# Editing a minibinder against a MoaD/ThiS family protein

The target is a bacterial protein of the MoaD/ThiS family, a group of small sulfur carriers.

Target sequence: MQVKVRFYGFVQDVVGPTPQSVELPDGGTLRNLFELLAERLGERLRERLFNRAGELETNVRIFIGDSQASSLEESLGEGERNPAEVKVFVLLATAGG

The starting binder has 91 residues: SSPRMTLKETMQQLAAAAMRAVIKEHRGNLTLPIGAESLREKFVEKYNLYVKPVKGKDGKLDVAIYGDKKYKDKLHQLSLKELIEKVKANQ

Modelled complex:
């Protein structure tokens, strides 16, 4: 399945303005998605979004469509939406604390 | 109410934070007529938000912030007076 990812806020210095398009296996999770994005865009993305325990920073919000994701283990679906749309918000200038 | 925010509330919070950052960067030297195009480009580049001038009450200039490049999803609208007051409060 193809997933479109849009980034908003205090992260554009890492990802740039262009939306990302990522292919995932059906049933892929948000964690799988962001592991692929970190490989593509660099470890600064991982540091901006996640703490050392591998959980989202508190200033980061992720939406699948209109619904805020409850965990990184949430599945993006099994081809039910094509393309699936994910929005990532970084609401403060310093995320790596 | 819920500790989680809706998508619209999240985008509105981002718009407010982005506007505060721009106001702080200008340090009270906000010249909106000259800076309108620069403001729009900065919002797209830094925040992925879309900004344009709109006619406010009494025909005065307001700034509107949108979540899409076709200006369909309005998130927030501010008067120039409110912008100037936010700059002064940051002093």
């Amino acid at each position: 399945m193809q997933v479109k990812v849009r980034f908003y806020g205090f992260v554009q210095d890492v990802v740039g303005p262009t939306p990302q398009s990522v292919e995932l296996p059906d049933g892929g999770t948000l964690r799988n998605l962001f592991e692929l994005l970190a490989e593509r865009l660099g470890e600064r993305l991982r540091e901006r979004l996640f703490n050392r325990a591998g959980e989202l920073e508190t200033n980061v919000r992720i939406f699948i469509g209109d619904s805020q994701a409850s965990s990184l283990e949430e599945s993006l679906g099994e081809g039910e939406r094509n393309p699936a749309e994910v929005k990532v918000f970084v609401l403060l200038a310093t995320a790596g604390g | 109410s819920s500790p989680r925010m809706t998508l619209k509330e999240t985008m509105q919070q981002l718009a407010a934070a982005a506007m505060r950052a721009v106001i702080k960067e200008h340090r009270g030297n906000l010249t909106l007529p000259i800076g309108a195009e620069s403001l729009r480009e900065k919002f797209v580049e830094k925040y992925n938000l879309y900004v344009k001038p709109v006619k406010g009450k009494d025909g005065k200039l307001d700034v509107a912030i949108y979540g899409d490049k076709k200006y369909k999803d309005k998130l927030h609208q501010l008067s120039l007076k409110e912008l100037i007051e936010k700059v002064k409060a940051n002093q």

The site combines the target's strand residues Tyr8, Arg61, Phe63, Lys87 and Phe89 with a loop carrying Gly9 and Phe10. The binder's first helix lies against it through Leu7, Thr10, Met11 and Leu14, with binder Tyr47 and Asn48 near that loop.

All structures and binding outcomes here are computed, not measured. Each mutant edits the running best binder and is compared with it.

## Mutant 1: tyrosine 47 to leucine, lysine 60 to glutamate

What follows from shrinking a second-helix residue and reversing a charge on the second strand?

Prediction: Predicted affinity rises sharply, making this the running best. Tyr47 packs on target Gly9 and Phe10 and hydrogen-bonds to Gly9 through its backbone, whereas Leu47 only grazes them. Position 60 has no steady contact either way.

The binder shifts, giving up some packing on target Tyr8 and Phe89. Binder Met5, Leu7 and Asn48 gain hydrogen bonds to the backbones of target Gln68, Asp66 and Gly9, respectively. These anchors may explain the gain, though neither edit can be credited alone.

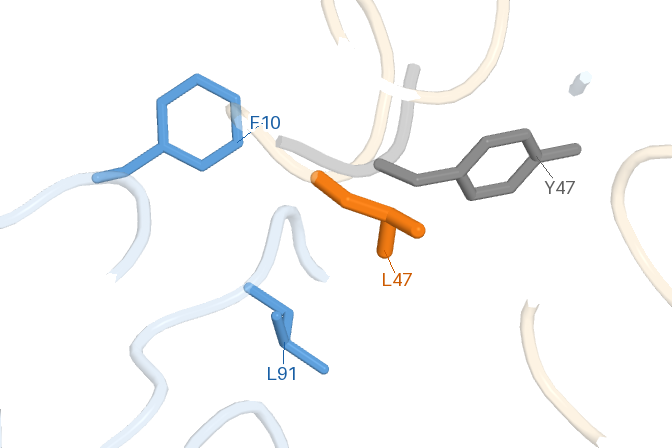
Tyrosine 47 to leucine near target Phe10 and Leu91, with the old side chain gray, the new one orange and target residues blue. These views use one predicted model apiece and draw its polar contacts as dashes; a bond that most other predictions lack is treated as absent in the text.

## Mutant 2: alanine 21 to glutamate, leucine 47 to proline

How does the binder take an acid in its first helix and a proline in its second?

Prediction: This is a far poorer predicted binder, with no reliable placement on the target. Ala21 has no steady contact to lose. Proline lacks a backbone hydrogen-bond donor and may distort the helix just before binder Asn48.

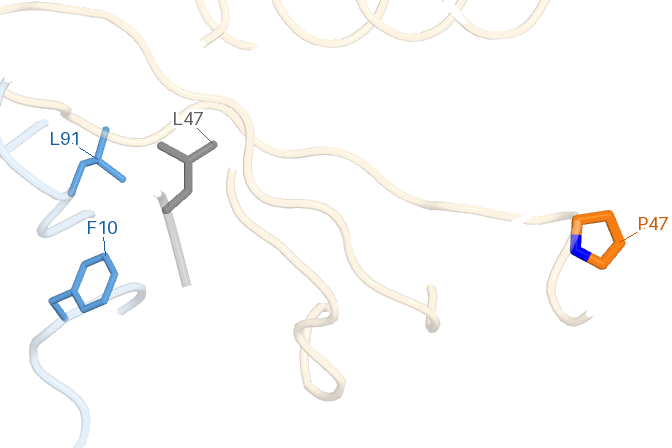
Leucine 47 to proline, overlaid on the earlier pose beside target Phe10 and Leu91.

## Mutant 3: methionine 5 to serine, leucine 47 to tyrosine

What if the opening loop gets a small polar residue while Tyr47 returns?

Prediction: The pair is predicted to weaken binding greatly. Ser5 hydrogen-bonds to target Arg61 and still reaches Gln68, and Tyr47 regains its original contacts. However, the binder shifts and loses the anchors at target Asp66 and Gly9, which apparently matter more.

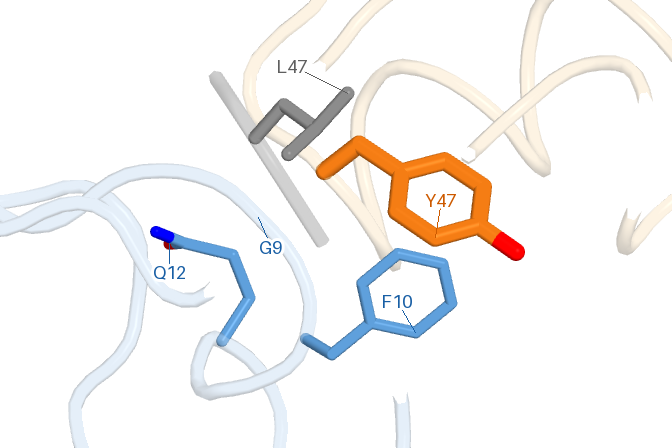
Leucine 47 to tyrosine beside target Gly9, Phe10 and Gln12.

## Mutant 4: arginine 4 to isoleucine, leucine 47 to tyrosine

And if Tyr47 comes with a hydrophobic residue at position 4?

Prediction: Predicted affinity falls steeply. Arg4 forms a salt bridge with target Glu74, while uncharged Ile4 merely brushes Gln68. Tyr47 settles back on target Gly9 and Phe10, and the shifted binder loses the anchors gained in mutant 1.

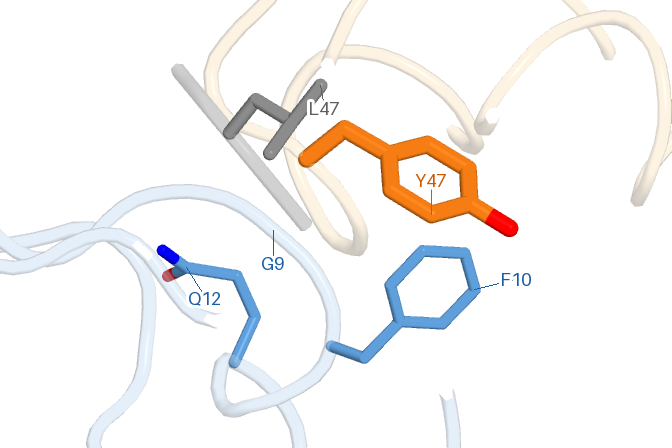
Leucine 47 to tyrosine with target Gly9, Phe10 and Gln12.

## Mutant 5: asparagine 48 to glutamine, glycine 67 to phenylalanine

What do larger side chains do in these loops?

Prediction: They are predicted to be very harmful, leaving no dependable pose. Asn48 bonds to the backbone of target Gly9 and packs on Phe10, and a longer amide may overshoot. Gly67 lies close to target Tyr8, where a ring might not fit.

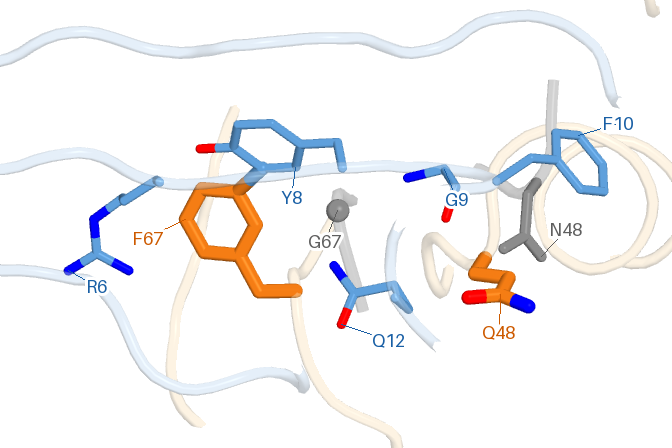
Asparagine 48 to glutamine and glycine 67 to phenylalanine, with target Arg6, Tyr8, Gly9, Phe10 and Gln12.

## Mutant 6: asparagine 48 to valine, leucine 75 to valine

How does valine fare in this loop and in the third strand?

Prediction: Predicted affinity falls a long way, and the pose becomes uncertain. Valine's side chain cannot supply Asn48's hydrogen bond to target Gly9. It may also be too short to replace Leu75 against target Tyr8 and Phe89.

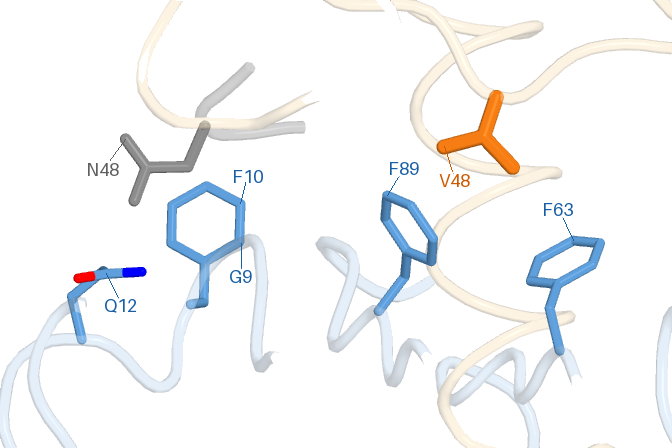
Asparagine 48 to valine, overlaid on the earlier pose near target Gly9, Phe10 and Phe89.

## Mutant 7: lysine 42 to arginine, leucine 75 to phenylalanine

What comes of swapping bases in the second helix and adding a ring to the third strand?

Prediction: The result is a much poorer predicted binder. Position 42 has no steady contact before or after. Phe75 packs on target Tyr8 and Phe89 as leucine does, but its bulk may drive the accompanying shift, which breaks the anchors.

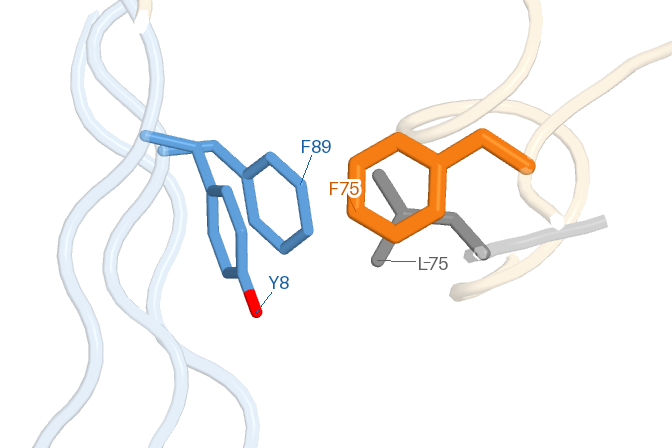
Leucine 75 to phenylalanine against target Tyr8 and Phe89.

## Mutant 8: methionine 5 to phenylalanine, glutamate 45 to tyrosine

What about aromatics in the opening loop and second helix?

Prediction: These are predicted to weaken binding substantially. Phe5 packs on target Arg61 and keeps a bond to Gln68. Position 45 trades light contact with target Phe10 and Leu92 for light contact with Gln12. The new packing evidently cannot offset losing the Asp66 and Gly9 anchors as the binder moves.

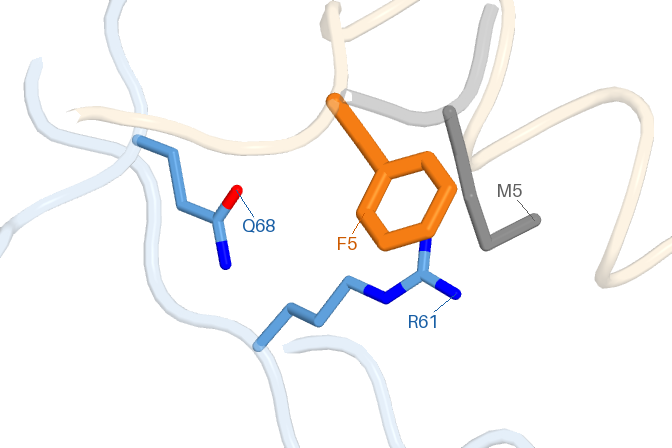
Methionine 5 to phenylalanine near target Arg61 and Gln68.

## Mutant 9: threonine 6 to serine, lysine 46 to isoleucine

What happens on trimming a loop residue and removing a second-helix charge?

Prediction: Predicted affinity falls heavily. Thr6 packs on target Asp66, whereas Ser6, a methyl group smaller, hardly reaches it. Ile46 skims target Phe10, Leu91 and Leu92 just as lysine does. These small differences do not explain the size of the drop.

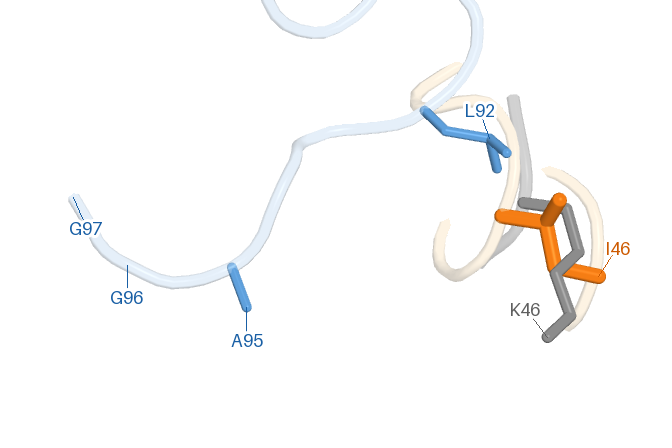
Lysine 46 to isoleucine near target Leu92, Ala95, Gly96 and Gly97.

## Mutant 10: methionine 5 to histidine, leucine 7 to isoleucine

How does the start of the binder respond to an imidazole and a leucine isomer?

Prediction: The edits are predicted to be harmful. His5 retains the backbone bond to target Gln68. Ile7 retains the bond to target Asp66 and the packing on Phe63, Lys87 and Phe89. The contacts leave this loss unexplained.

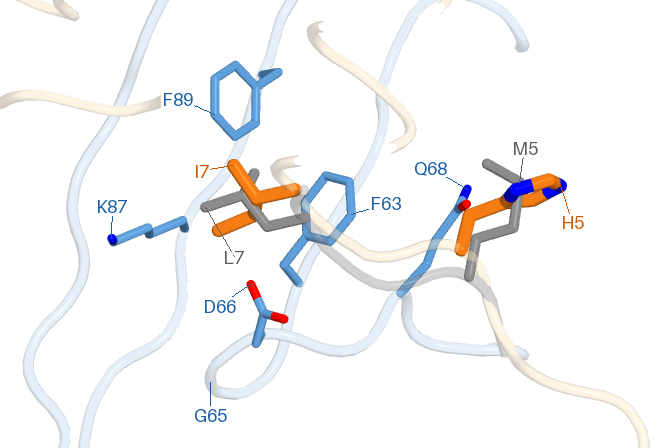
Leucine 7 to isoleucine and methionine 5 to histidine, with target Phe63, Asp66, Gln68, Lys87 and Phe89.

## Mutant 11: lysine 42 to tryptophan, leucine 47 to phenylalanine

What do aromatic rings bring to the second helix?

Prediction: This is a far poorer predicted binder. Trp42, like lysine, finds no steady partner. Phe47 takes up the original tyrosine's contacts with target Gly9 and Phe10, and the anchors disappear. Resting a ring there seems to compete with the anchored pose.

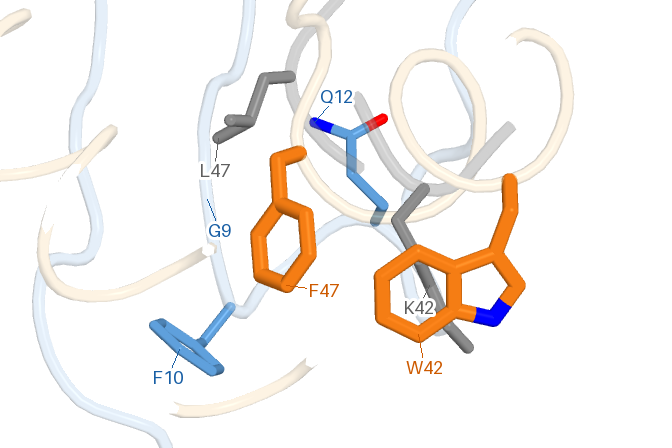
Leucine 47 to phenylalanine and lysine 42 to tryptophan, with target Gly9, Phe10 and Gln12.

## Mutant 12: methionine 5 to arginine, leucine 47 to tyrosine

What if Tyr47 is paired with a positive charge at position 5?

Prediction: The pair is predicted to strengthen binding and becomes the running best. Arg5 keeps the backbone bond to target Gln68, despite the like charge of nearby target Arg61. The pose holds, and Tyr47 now packs on target Leu91, which Leu47 only grazes.

Mutant 3 differs only in having Ser5, so position 5 appears to influence where the tyrosine sits. The contacts do not show why arginine suits it.

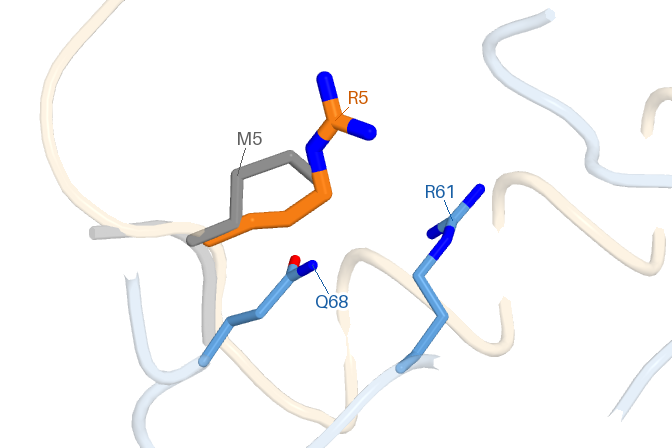
Methionine 5 to arginine beside target Arg61 and Gln68.

## Mutant 13: leucine 7 to valine, glutamate 45 to glutamine

What follows from shortening a first-helix residue and neutralizing a second-helix acid?

Prediction: Predicted affinity falls sharply. Val7 keeps target Phe63 but loses Lys87, Phe89 and the Asp66 bond, suggesting it is too short. Gln45 brushes target Gln12 instead of Phe10 and Leu92. The binder shifts, also losing Arg4's salt bridge and Asn48's anchor.

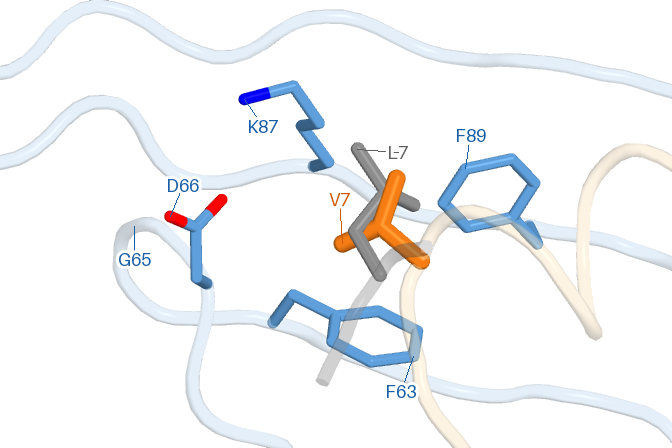
Leucine 7 to valine near target Phe63, Asp66, Lys87 and Phe89.

## Mutant 14: leucine 7 to tyrosine, methionine 11 to leucine

How does the first helix respond when its bulk is redistributed?

Prediction: The edits are predicted to be harmless, with about the same affinity, and are not carried forward. Tyr7 keeps the Asp66 anchor and packs on target Phe63, Asp66 and Lys87, though no longer on Phe89. Leu11 touches Phe89 more lightly than methionine does. Binder Arg4 gains packing on target Ser67 while binder Leu49 loses Tyr8, so the changes may balance.

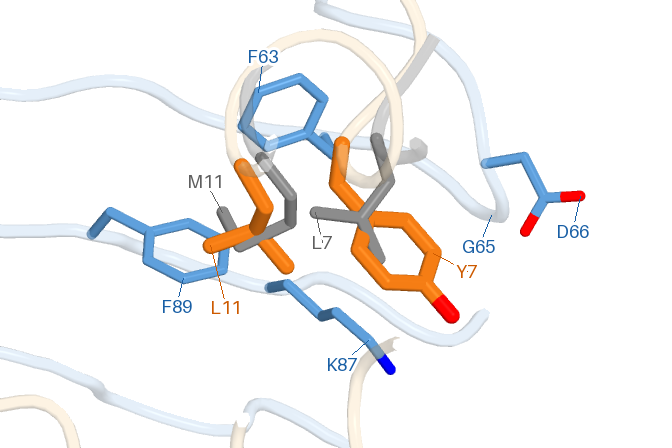
Leucine 7 to tyrosine and methionine 11 to leucine, with target Phe63, Asp66, Lys87 and Phe89.

## Mutant 15: arginine 4 to lysine, arginine 5 to leucine

What if the opening loop keeps one positive charge and drops its neighbor?

Prediction: This is predicted to weaken binding greatly. Lys4 loses Arg4's salt bridge to target Glu74 and its bond to the Gln68 backbone, perhaps because an amine cannot span both as a guanidinium can. Leu5 removes the like-charge pairing with target Arg61 and still bonds to Gln68, yet the binder slips off the Asp66 and Gly9 anchors.

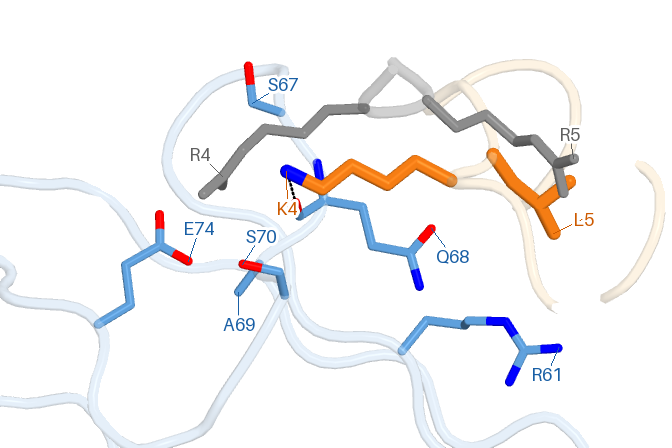
Arginine 5 to leucine and arginine 4 to lysine, with target Arg61, Ser67, Gln68 and Glu74.

## Mutant 16: arginine 4 to glutamate, tyrosine 47 to isoleucine

What do a reversed loop charge and a branched helix residue do?

Prediction: They are predicted to be very harmful, and no trustworthy pose emerges. Glu4 would probably repel target Glu74, while Ile47 removes the ring that packs on target Leu91.

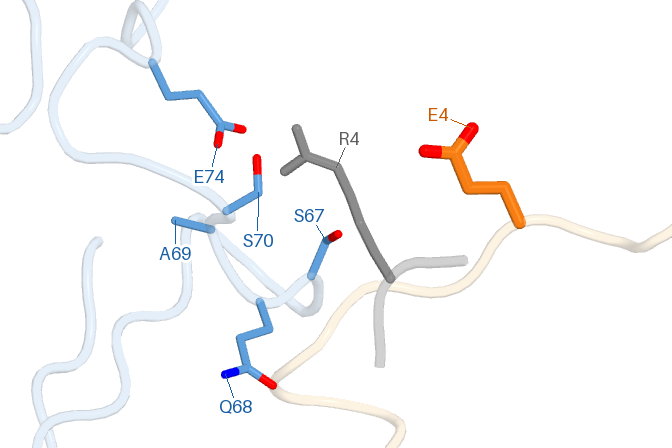
Arginine 4 to glutamate, overlaid on the earlier pose near target Ser67, Gln68 and Glu74.

## The resulting design

Mutant 12 is the best overall and a far better predicted binder than the start. Tyr47 is restored, so the net edits are methionine 5 to arginine and lysine 60 to glutamate.

Final sequence: SSPRRTLKETMQQLAAAAMRAVIKEHRGNLTLPIGAESLREKFVEKYNLYVKPVKGKDGELDVAIYGDKKYKDKLHQLSLKELIEKVKANQ

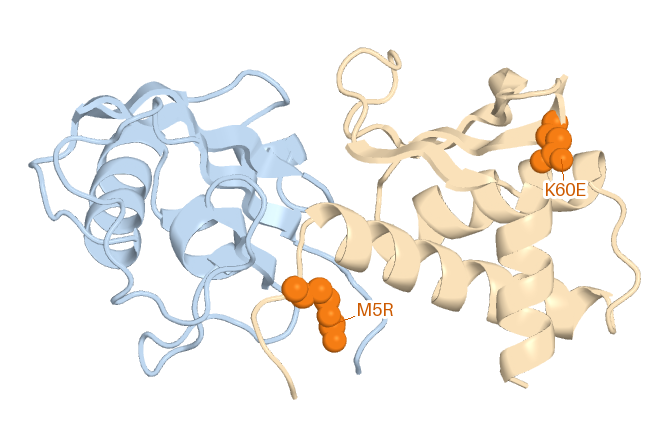
The final complex, with the target pale blue, the binder pale orange and side chains that differ from the start as orange spheres.

## What this target wants

The predictions favor a binder anchored to the target's backbone, with positions 5 and 7 bonded to Gln68 and Asp66, and the short amide of Asn48 bonded to Gly9. They favor arginine at 4 for target Glu74, and arginine at 5 when tyrosine occupies 47. Binder Asp73, never edited, adds a salt bridge to target Arg6 and a hydrogen bond to Tyr8.

The favored packing uses leucine at 7 against target Phe63, with tyrosine tolerated alongside Leu11. Binder Met11, Leu49 and Leu75 cover target Phe89, while Leu14 and Tyr47 rest on target Leu91.

Because edits come in pairs, the warnings are tentative. The predictions disfavor replacing Arg4, Asn48 or Leu75, placing valine or isoleucine at 7, and putting proline at 47. Above all, they disfavor extra packing that costs the backbone anchors.